Researcher: The target is signal peptidase I from Pseudonocardiaceae, possibly a single domain of it: MTRSGRTYGAWLRTRLARRWVSVTVEGDSMRPTFNPGDRVLARRVKTTPQAGDIVVVEAPVLLGNRSTWHLPPPGPGDLDRRWLIKRVAAVGGDLVPAAAAGVLAAGEVVPPGSLLVVGDNPAHSHDSRHLGPIPVDRVIGRVVPSRRIRSDFS

The starting design is an 87-residue minibinder: EWWFEVEPEVFYEMMEELFYDLKEEWKDDIKTLKDILRDLLKLFFEYIRKNPDDPEVFYYLGKFLELLREVLSEEEIMEMVEENLNQ

Structure prediction before any mutation:
Amino acid sequence: MTRSGRTYGAWLRTRLARRWVSVTVEGDSMRPTFNPGDRVLARRVKTTPQAGDIVVVEAPVLLGNRSTWHLPPPGPGDLDRRWLIKRVAAVGGDLVPAAAAGVLAAGEVVPPGSLLVVGDNPAHSHDSRHLGPIPVDRVIGRVVPSRRIRSDFS
Amino acid sequence: EWWFEVEPEVFYEMMEELFYDLKEEWKDDIKTLKDILRDLLKLFFEYIRKNPDDPEVFYYLGKFLELLREVLSEEEIMEMVEENLNQ
């Protein structure tokens, strides 16, 4: 019955932030779909992304000179956590498509619980061709069309 | 705060989605739901104040007020609107 908050403003803002995220595109990996500086909106989803979806994923972290997908839980201000925007090329159980082949060969089976991502600008993208399959739990959200966020870029 | 930077249609879609979630979550406590919706409307007015040069905000405010009629009476809506106009 008694809920703290005769005002609900901060709680409502928290709910928006937990359902939606805004990400600024860095680099050229998603050209021409997104340009650097574009602001994209992603919706946090519980369902596994499908091939063709654009997703925001947490980038691998350097431990020394090595990248790893095995991240500890996020801590306040103590990790260089970066997000990447890529297109899903394949999900667990799919055959690896030629466009995403690299670490996994074309025709291999994508491991369960993972997905392959490729940038829309492959020559300028560091993605699953180089990093291998991405654990699904690294997916932050699914990108909605960027034209729904105001942008100063033309 | 970044949600105040989205286009009015997107902001409305975010508000509409949140409205239906709140309506379902609080269907058995209408008094609390109405208090929550008062603050949700305040958030919409804050969006409008941060986007003064975009006339579409008023079109989507109208759509949002119509949405609120699923829970609030016309008199309650008018009262809440007046609260936001008077600060």

What does the site look like?

Modeller: It is rich in arginine. A helical stretch of the target presents Trp11, Leu12 and Leu16 among Arg13, Arg15 and Arg19. Nearby strands contribute Trp20, Ser22, Arg39, Leu41 and Arg43, while loops supply Tyr8 and the segment from Val144 to Arg148. The binder meets it with its N-terminal loop and first two helices. All structures and effects on binding here come from computation, with nothing measured.

Researcher: What happens when the binder takes p.Val10Asp, p.Leu18Met and p.Trp26Tyr?

Modeller: This step is expected to enhance affinity, and it becomes the reference, the design that further mutations build on. All three sit in helix 1. The binder shifts, position 10 moves from target Arg148 to Leu41, and position 26 from target Arg3 to Trp11. Met18 lies against target Leu12, Arg15 and Leu16, as the leucine did. No single mutation can be credited.

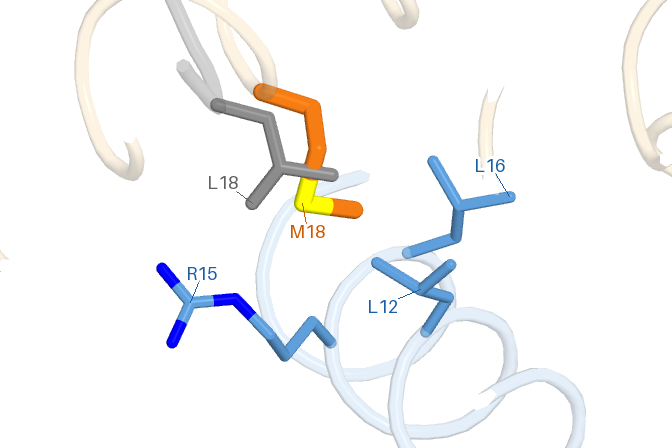
Binder p.Leu18Met beside target Leu12, Arg15 and Leu16, with the old side chain gray, the new one orange and target residues blue. In every panel, a dashed line is a polar contact in that particular model; a bond that most other predictions lack is treated as absent in the text.

Researcher: And p.Asp10Arg, p.Glu17Lys and p.Glu25Ile?

Modeller: That is a far poorer predicted binder, and it cannot be placed reliably on the target. In the reference, binder Glu17 forms salt bridges with target Arg19 and Arg43, and Glu25 with Arg15. Removing three acids and adding two positive charges probably sets up repulsion from the target's arginines.

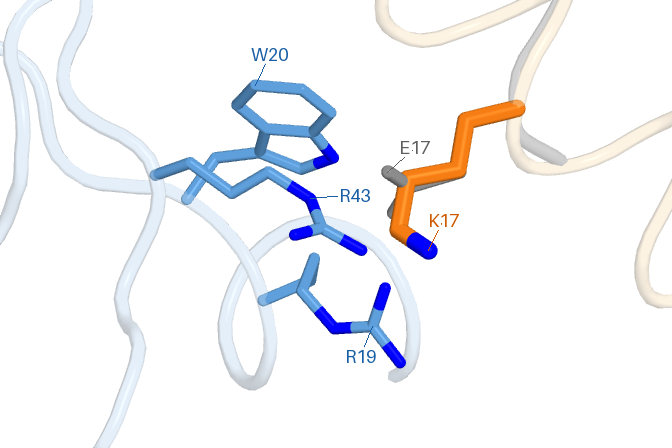
Binder p.Glu17Lys, overlaid on the reference pose, with target Arg19, Trp20 and Arg43.

Researcher: How about p.Glu9Thr with p.Asp35Trp?

Modeller: The pair scores level with the reference and is not kept. In helix 1, Thr9 gives up the glutamate's hydrogen bond to the backbone of target Arg147 but still rests against that residue. Position 35, in helix 2, only grazes target Tyr8 either way, so the large ring finds little to do.

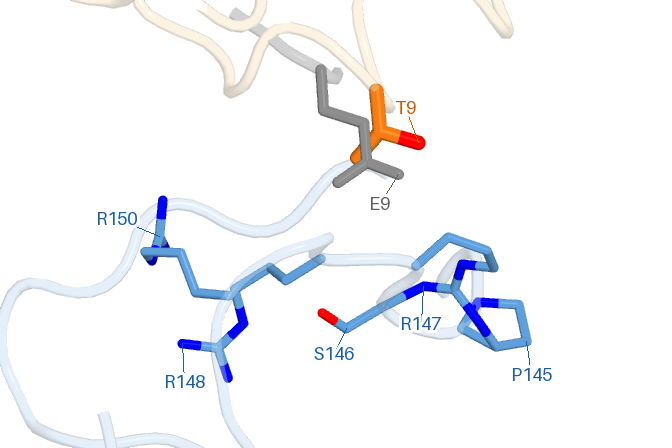
Binder p.Glu9Thr near target Ser146, Arg147 and Arg148.

Researcher: What of p.Trp2Ser and p.Met18Leu?

Modeller: Predicted affinity is about unchanged, so the reference stands. The binder's loop residue Trp2 covers target Trp20, Val21, Ser22 and Leu41, whereas serine offers just a backbone hydrogen bond to Ser22. Leu18 stays against target Arg15 and Leu16. The contacts do not explain why losing so much packing costs so little.

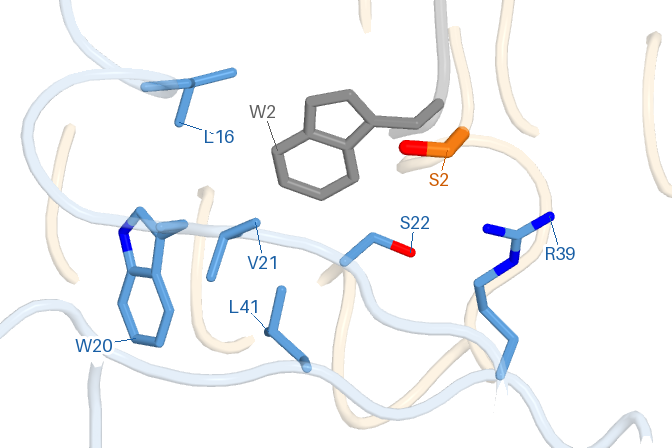
Binder p.Trp2Ser with target Trp20, Val21, Ser22 and Leu41.

Researcher: Suppose we take p.Trp3Glu, p.Glu17Tyr and p.Met18Tyr.

Modeller: That is expected to reduce affinity sharply, and no dependable binding arrangement emerges. The binder loses the loop tryptophan that lies on target Arg13, Leu16 and Ala17, along with Glu17's salt bridges. Adjacent tyrosines may also crowd the target helix, but these effects cannot be separated.

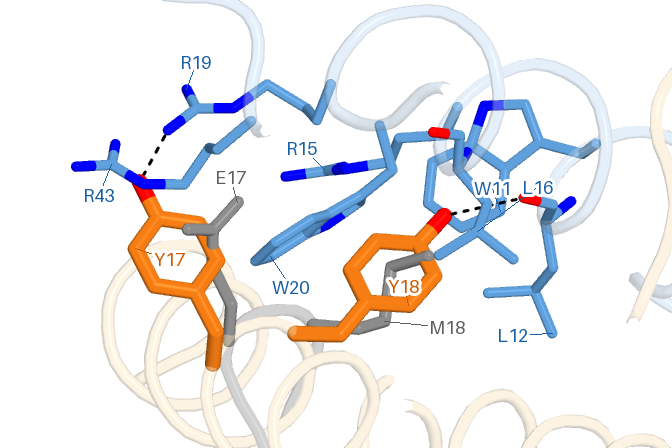
Binder p.Met18Tyr and p.Glu17Tyr among target Leu12, Arg15, Leu16, Arg19, Trp20 and Arg43.

Researcher: What do p.Phe4Met, p.Met18Phe and p.Asp39Asn do?

Modeller: They score far below the reference. Locally, little changes: position 4 still just brushes target Arg13, Phe18 has the methionine's neighbours, and Asn39 in helix 2 keeps the hydrogen bond to the backbone of target Tyr8. Elsewhere, binder Glu17 loses target Arg19, and Glu9 loses its bond to Arg147. A rigid ring at 18 might unsettle helix 1, and the missing charge at 39 may matter too.

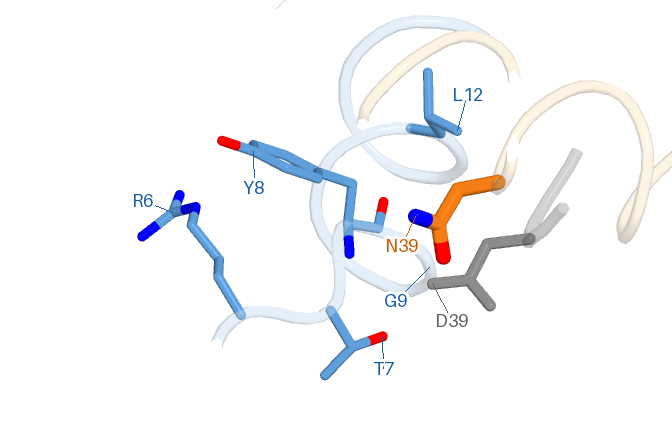
Binder p.Asp39Asn beside target Tyr8, Gly9 and Leu12.

Researcher: And p.Asp21Lys with p.Asp39Glu?

Modeller: This is expected to be a weaker binder. The longer Glu39 still touches target Tyr8 but misses its backbone hydrogen bond. Lys21, in helix 1, puts a positive charge near target Arg15, which is probably unfavorable. The binder also shifts, and its Asp10 leaves target Leu41.

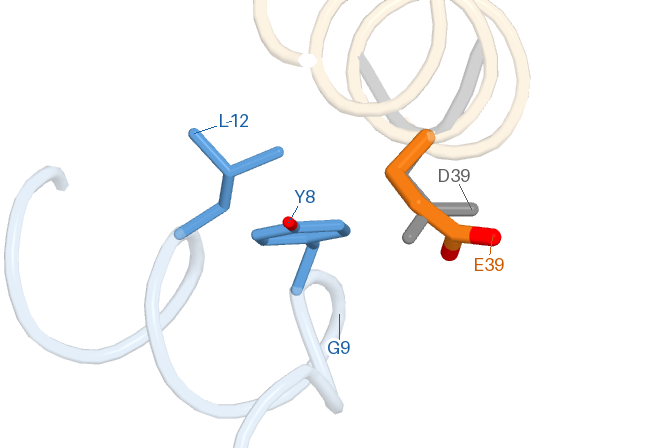
Binder p.Asp39Glu near target Tyr8, Gly9 and Leu12, with the old binder overlaid on the new pose.

Researcher: What about p.Met14Trp and p.Arg38Leu?

Modeller: They make a much poorer predicted binder. Met14, in helix 1, nestles among target Leu16, Trp20 and Leu41. Tryptophan trades Leu41 for Arg19, and the binder moves. Leu38 removes a positive charge from beside target Arg3, which should be helpful, so I suspect the bulk at 14.

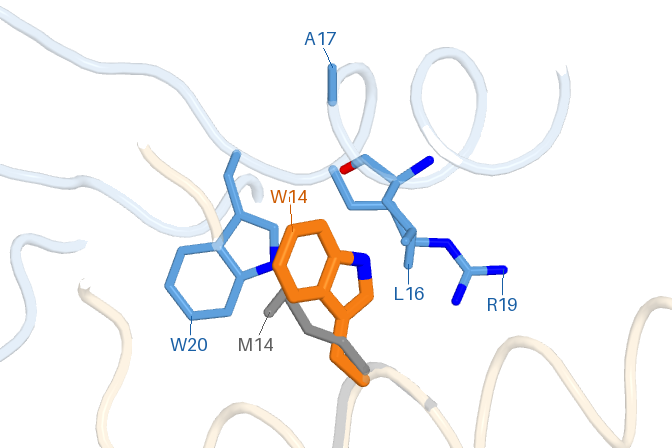
Binder p.Met14Trp with target Leu16, Arg19 and Trp20, the old binder superposed on the new pose.

Researcher: How do p.Trp2Tyr and p.Met14Leu fare?

Modeller: They score below the reference. Tyr2 keeps target Ser22 and Leu41 and adds Arg39, but leaves Trp20 and Val21. Leu14 swaps target Leu41 for Arg19, just as tryptophan did, with a similar shift of the binder. Since leucine is no larger than methionine, the unbranched, flexible shape may matter more than size.

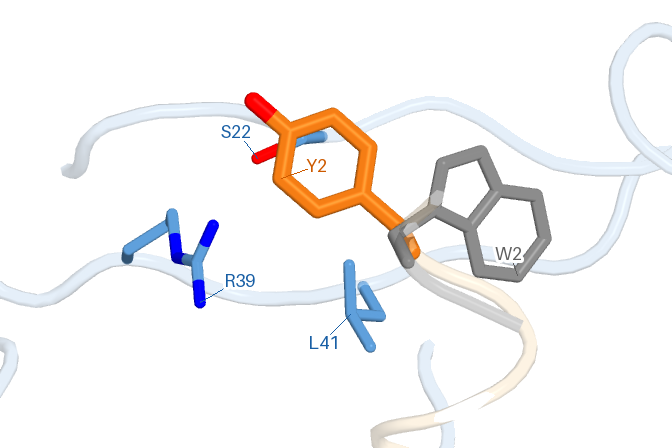
Binder p.Trp2Tyr with target Ser22, Arg39 and Leu41, the old binder superposed on the new pose.

Researcher: And p.Phe4Glu with p.Tyr60Glu?

Modeller: No real change in affinity is expected, and neither is kept. Binder Phe4 in the loop and Tyr60 in helix 3 only skim target Arg13 and Arg147, respectively. Neither glutamate finds a lasting partner, which suggests that extra negative charge alone is not enough.

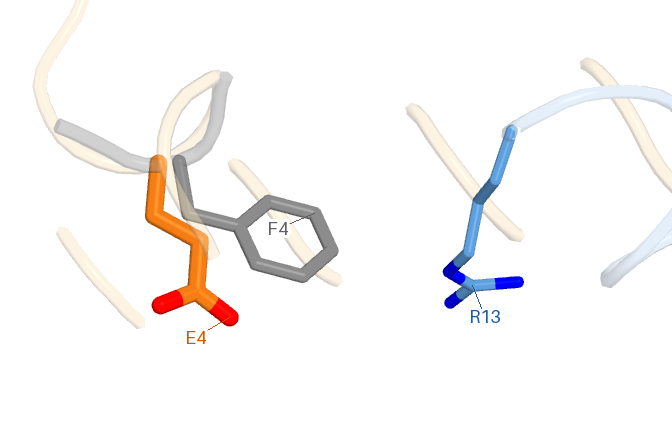
Binder p.Phe4Glu near target Arg13.

Researcher: What comes of p.Glu1Asp and p.Met18Glu?

Modeller: The result is a better predicted binder and becomes the reference. Asp1 retains the salt bridge to target Arg13. Glu18 lets go of target Leu12 but bridges Arg15 and Arg19, hydrogen-bonds to Trp20 and still lies against Leu16. Glutamate suits such a spot, with a short hydrocarbon stem for packing and a charged tip for the arginines. Binder Glu17 loses target Arg19, while Asp21 gains Arg43.

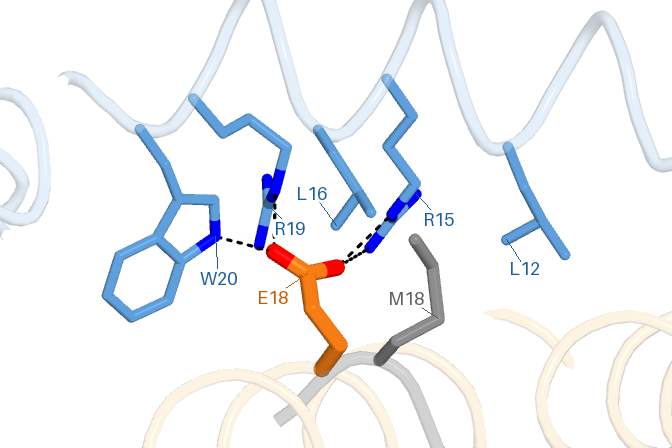
Binder p.Met18Glu among target Leu12, Arg15, Leu16, Arg19 and Trp20.

Researcher: Then p.Glu18Thr with p.Ile36Ala?

Modeller: This step is expected to reduce affinity. Threonine is short and uncharged, so it loses the salt bridges and makes only glancing contact. In helix 2, Ala36 keeps target Trp11 but no longer reaches Tyr8. The binder shifts, and its Asp39 exchanges the hydrogen bond to target Tyr8 for one to Trp11. Either mutation could be responsible.

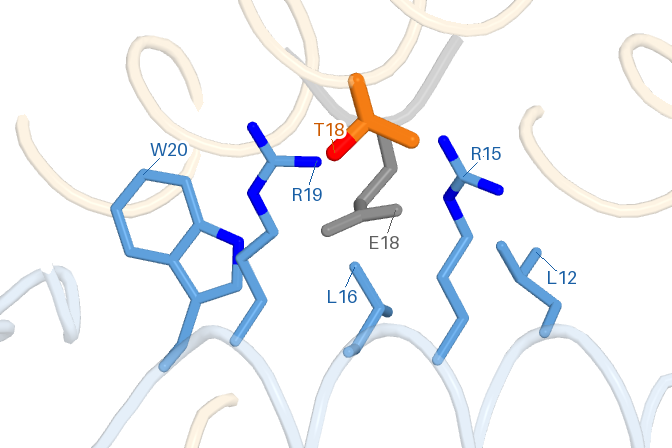
Binder p.Glu18Thr among target Leu12, Arg15, Leu16, Arg19 and Trp20.

Researcher: What about p.Asp21Glu and p.Leu43Ile?

Modeller: They score on a par with the reference, which stays. Glu21 holds the salt bridge to target Arg43 but drops Arg19. Binder Ile43, in helix 2, settles against target Leu12 and Arg13, where leucine made only faint contact. A small loss and a small gain may cancel.

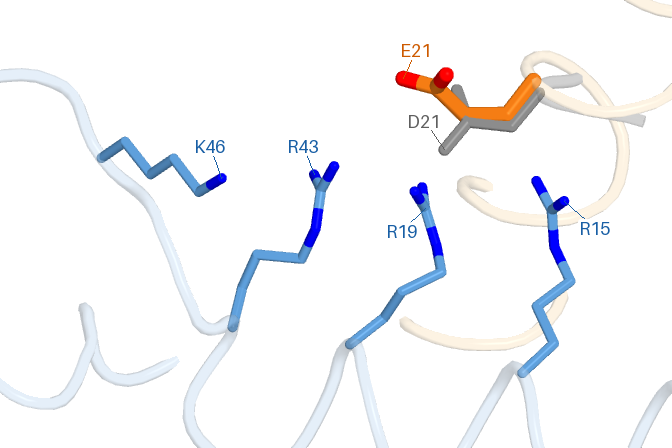
Binder p.Asp21Glu near target Arg19 and Arg43.

Researcher: And p.Asp1Glu with p.Arg38Ser?

Modeller: Predicted affinity holds steady, and neither is carried forward. Either acid at position 1 pairs with target Arg13. Ser38 removes the like-charge encounter with target Arg3, but also most of the packing there. Because restoring Glu1 shows no evident cost, Glu18 is the likelier source of the earlier gain.

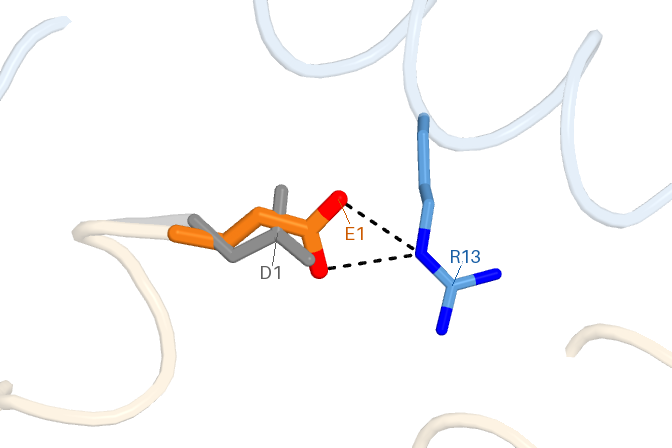
Binder p.Asp1Glu beside target Arg13.

Researcher: How do p.Trp2Met, p.Glu5Asp and p.Glu18Met compare?

Modeller: Together they are expected to give a weaker binder. Met2, like serine before, has only a backbone hydrogen bond to target Ser22, while Asp5 preserves the loop's salt bridge to target Arg39. Met18 returns to target Leu12 but forfeits the salt bridges and the hydrogen bond to Trp20. That again points to glutamate at 18, without isolating it.

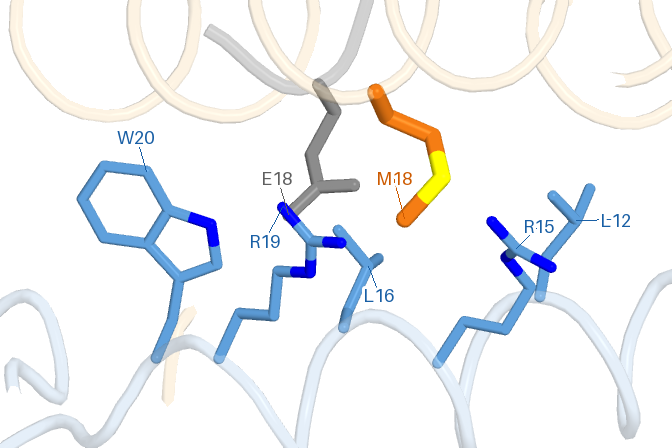
Binder p.Glu18Met among target Leu12, Arg15, Leu16, Arg19 and Trp20.

Researcher: What happens with p.Glu17Gln, p.Glu18Lys and p.Glu56Asp?

Modeller: The variant scores far below the reference, and its placement is uncertain. Gln17 removes the charge paired with target Arg43, and Lys18 would put a positive charge between target Arg15 and Arg19. In helix 3, Asp56 shortens the acid that reaches target Arg147. Repulsion at 18 is a plausible main cause.

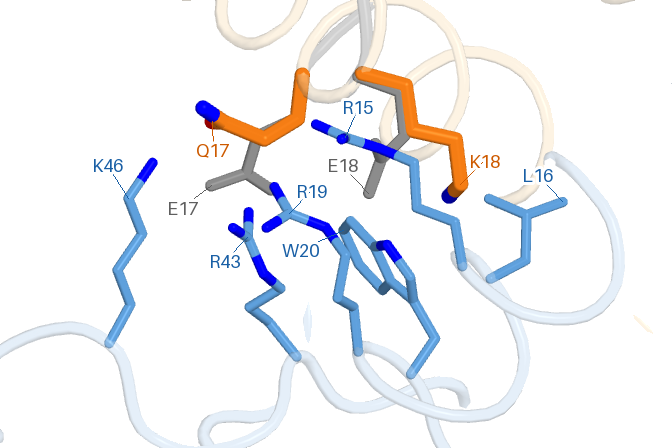
Binder p.Glu18Lys and p.Glu17Gln, overlaid on the reference pose, with target Arg15, Arg19, Trp20 and Arg43.

Researcher: And p.Trp3Leu with p.Glu13Ile?

Modeller: This is expected to be a stronger binder, and it becomes the reference. Leu3 keeps contact with target Arg13 and Leu16, though not Ala17. In helix 1, Ile13 exchanges a salt bridge with target Arg150 for packing against Val144 and Ser146. Binder Trp2 now reaches target Leu16, and Val6 reaches Leu41. Closer nonpolar packing may outweigh an exposed ion pair, though the mutations are not tested separately.

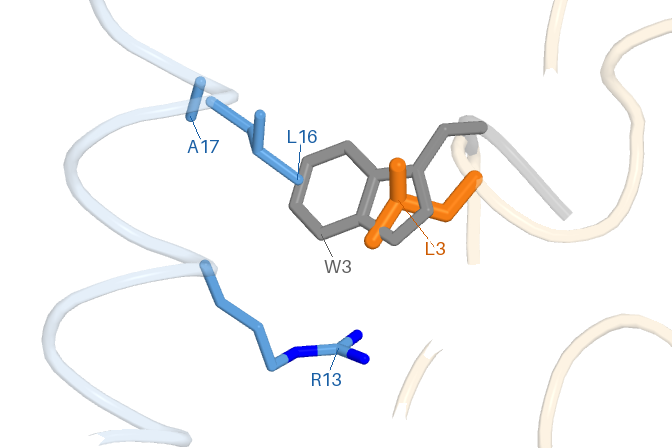
Binder p.Trp3Leu beside target Arg13, Leu16 and Ala17.

Researcher: Which design comes out best overall?

Modeller: That one. It carries p.Glu1Asp, p.Trp3Leu, p.Val10Asp, p.Glu13Ile, p.Leu18Glu and p.Trp26Tyr, has a confidently modelled interface, and is a far better predicted binder than the start.

Its sequence is: DWLFEVEPEDFYIMMEEEFYDLKEEYKDDIKTLKDILRDLLKLFFEYIRKNPDDPEVFYYLGKFLELLREVLSEEEIMEMVEENLNQ

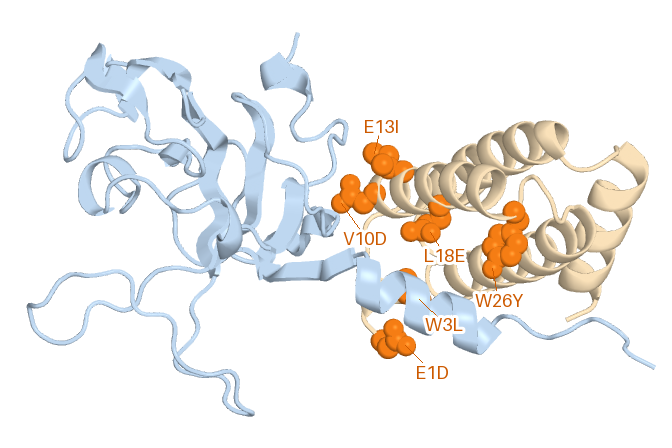
The final complex, with the target pale blue, the binder pale orange and side chains that differ from the start as orange spheres.

Researcher: So what does this target want from a binder?

Modeller: The predictions favor well-placed acids around a nonpolar centre. On helix 1, they favor Glu18 between target Arg15 and Arg19, Glu17 facing Arg43, and acids at 21 and 25. Binder Asp1, Glu5, Asp10 and Glu56 pair with target Arg13, Arg39, Arg148 and Arg147, respectively.

For packing, they favor flexible Met14 among target Leu16, Trp20 and Leu41, with Leu3 on Leu16 and Ile13 on Val144. On helix 2, binder Ile36 and Leu40 cover target Tyr8, Trp11 and Leu12, while Asp39 bonds to the Tyr8 backbone. Binder positions 4, 35 and 60 appear tolerant.

The changes to avoid, all judged in combination with others, are positive charges on the contact face of helix 1, loss of the acid at 17, aromatic rings at 18 and replacement of Met14.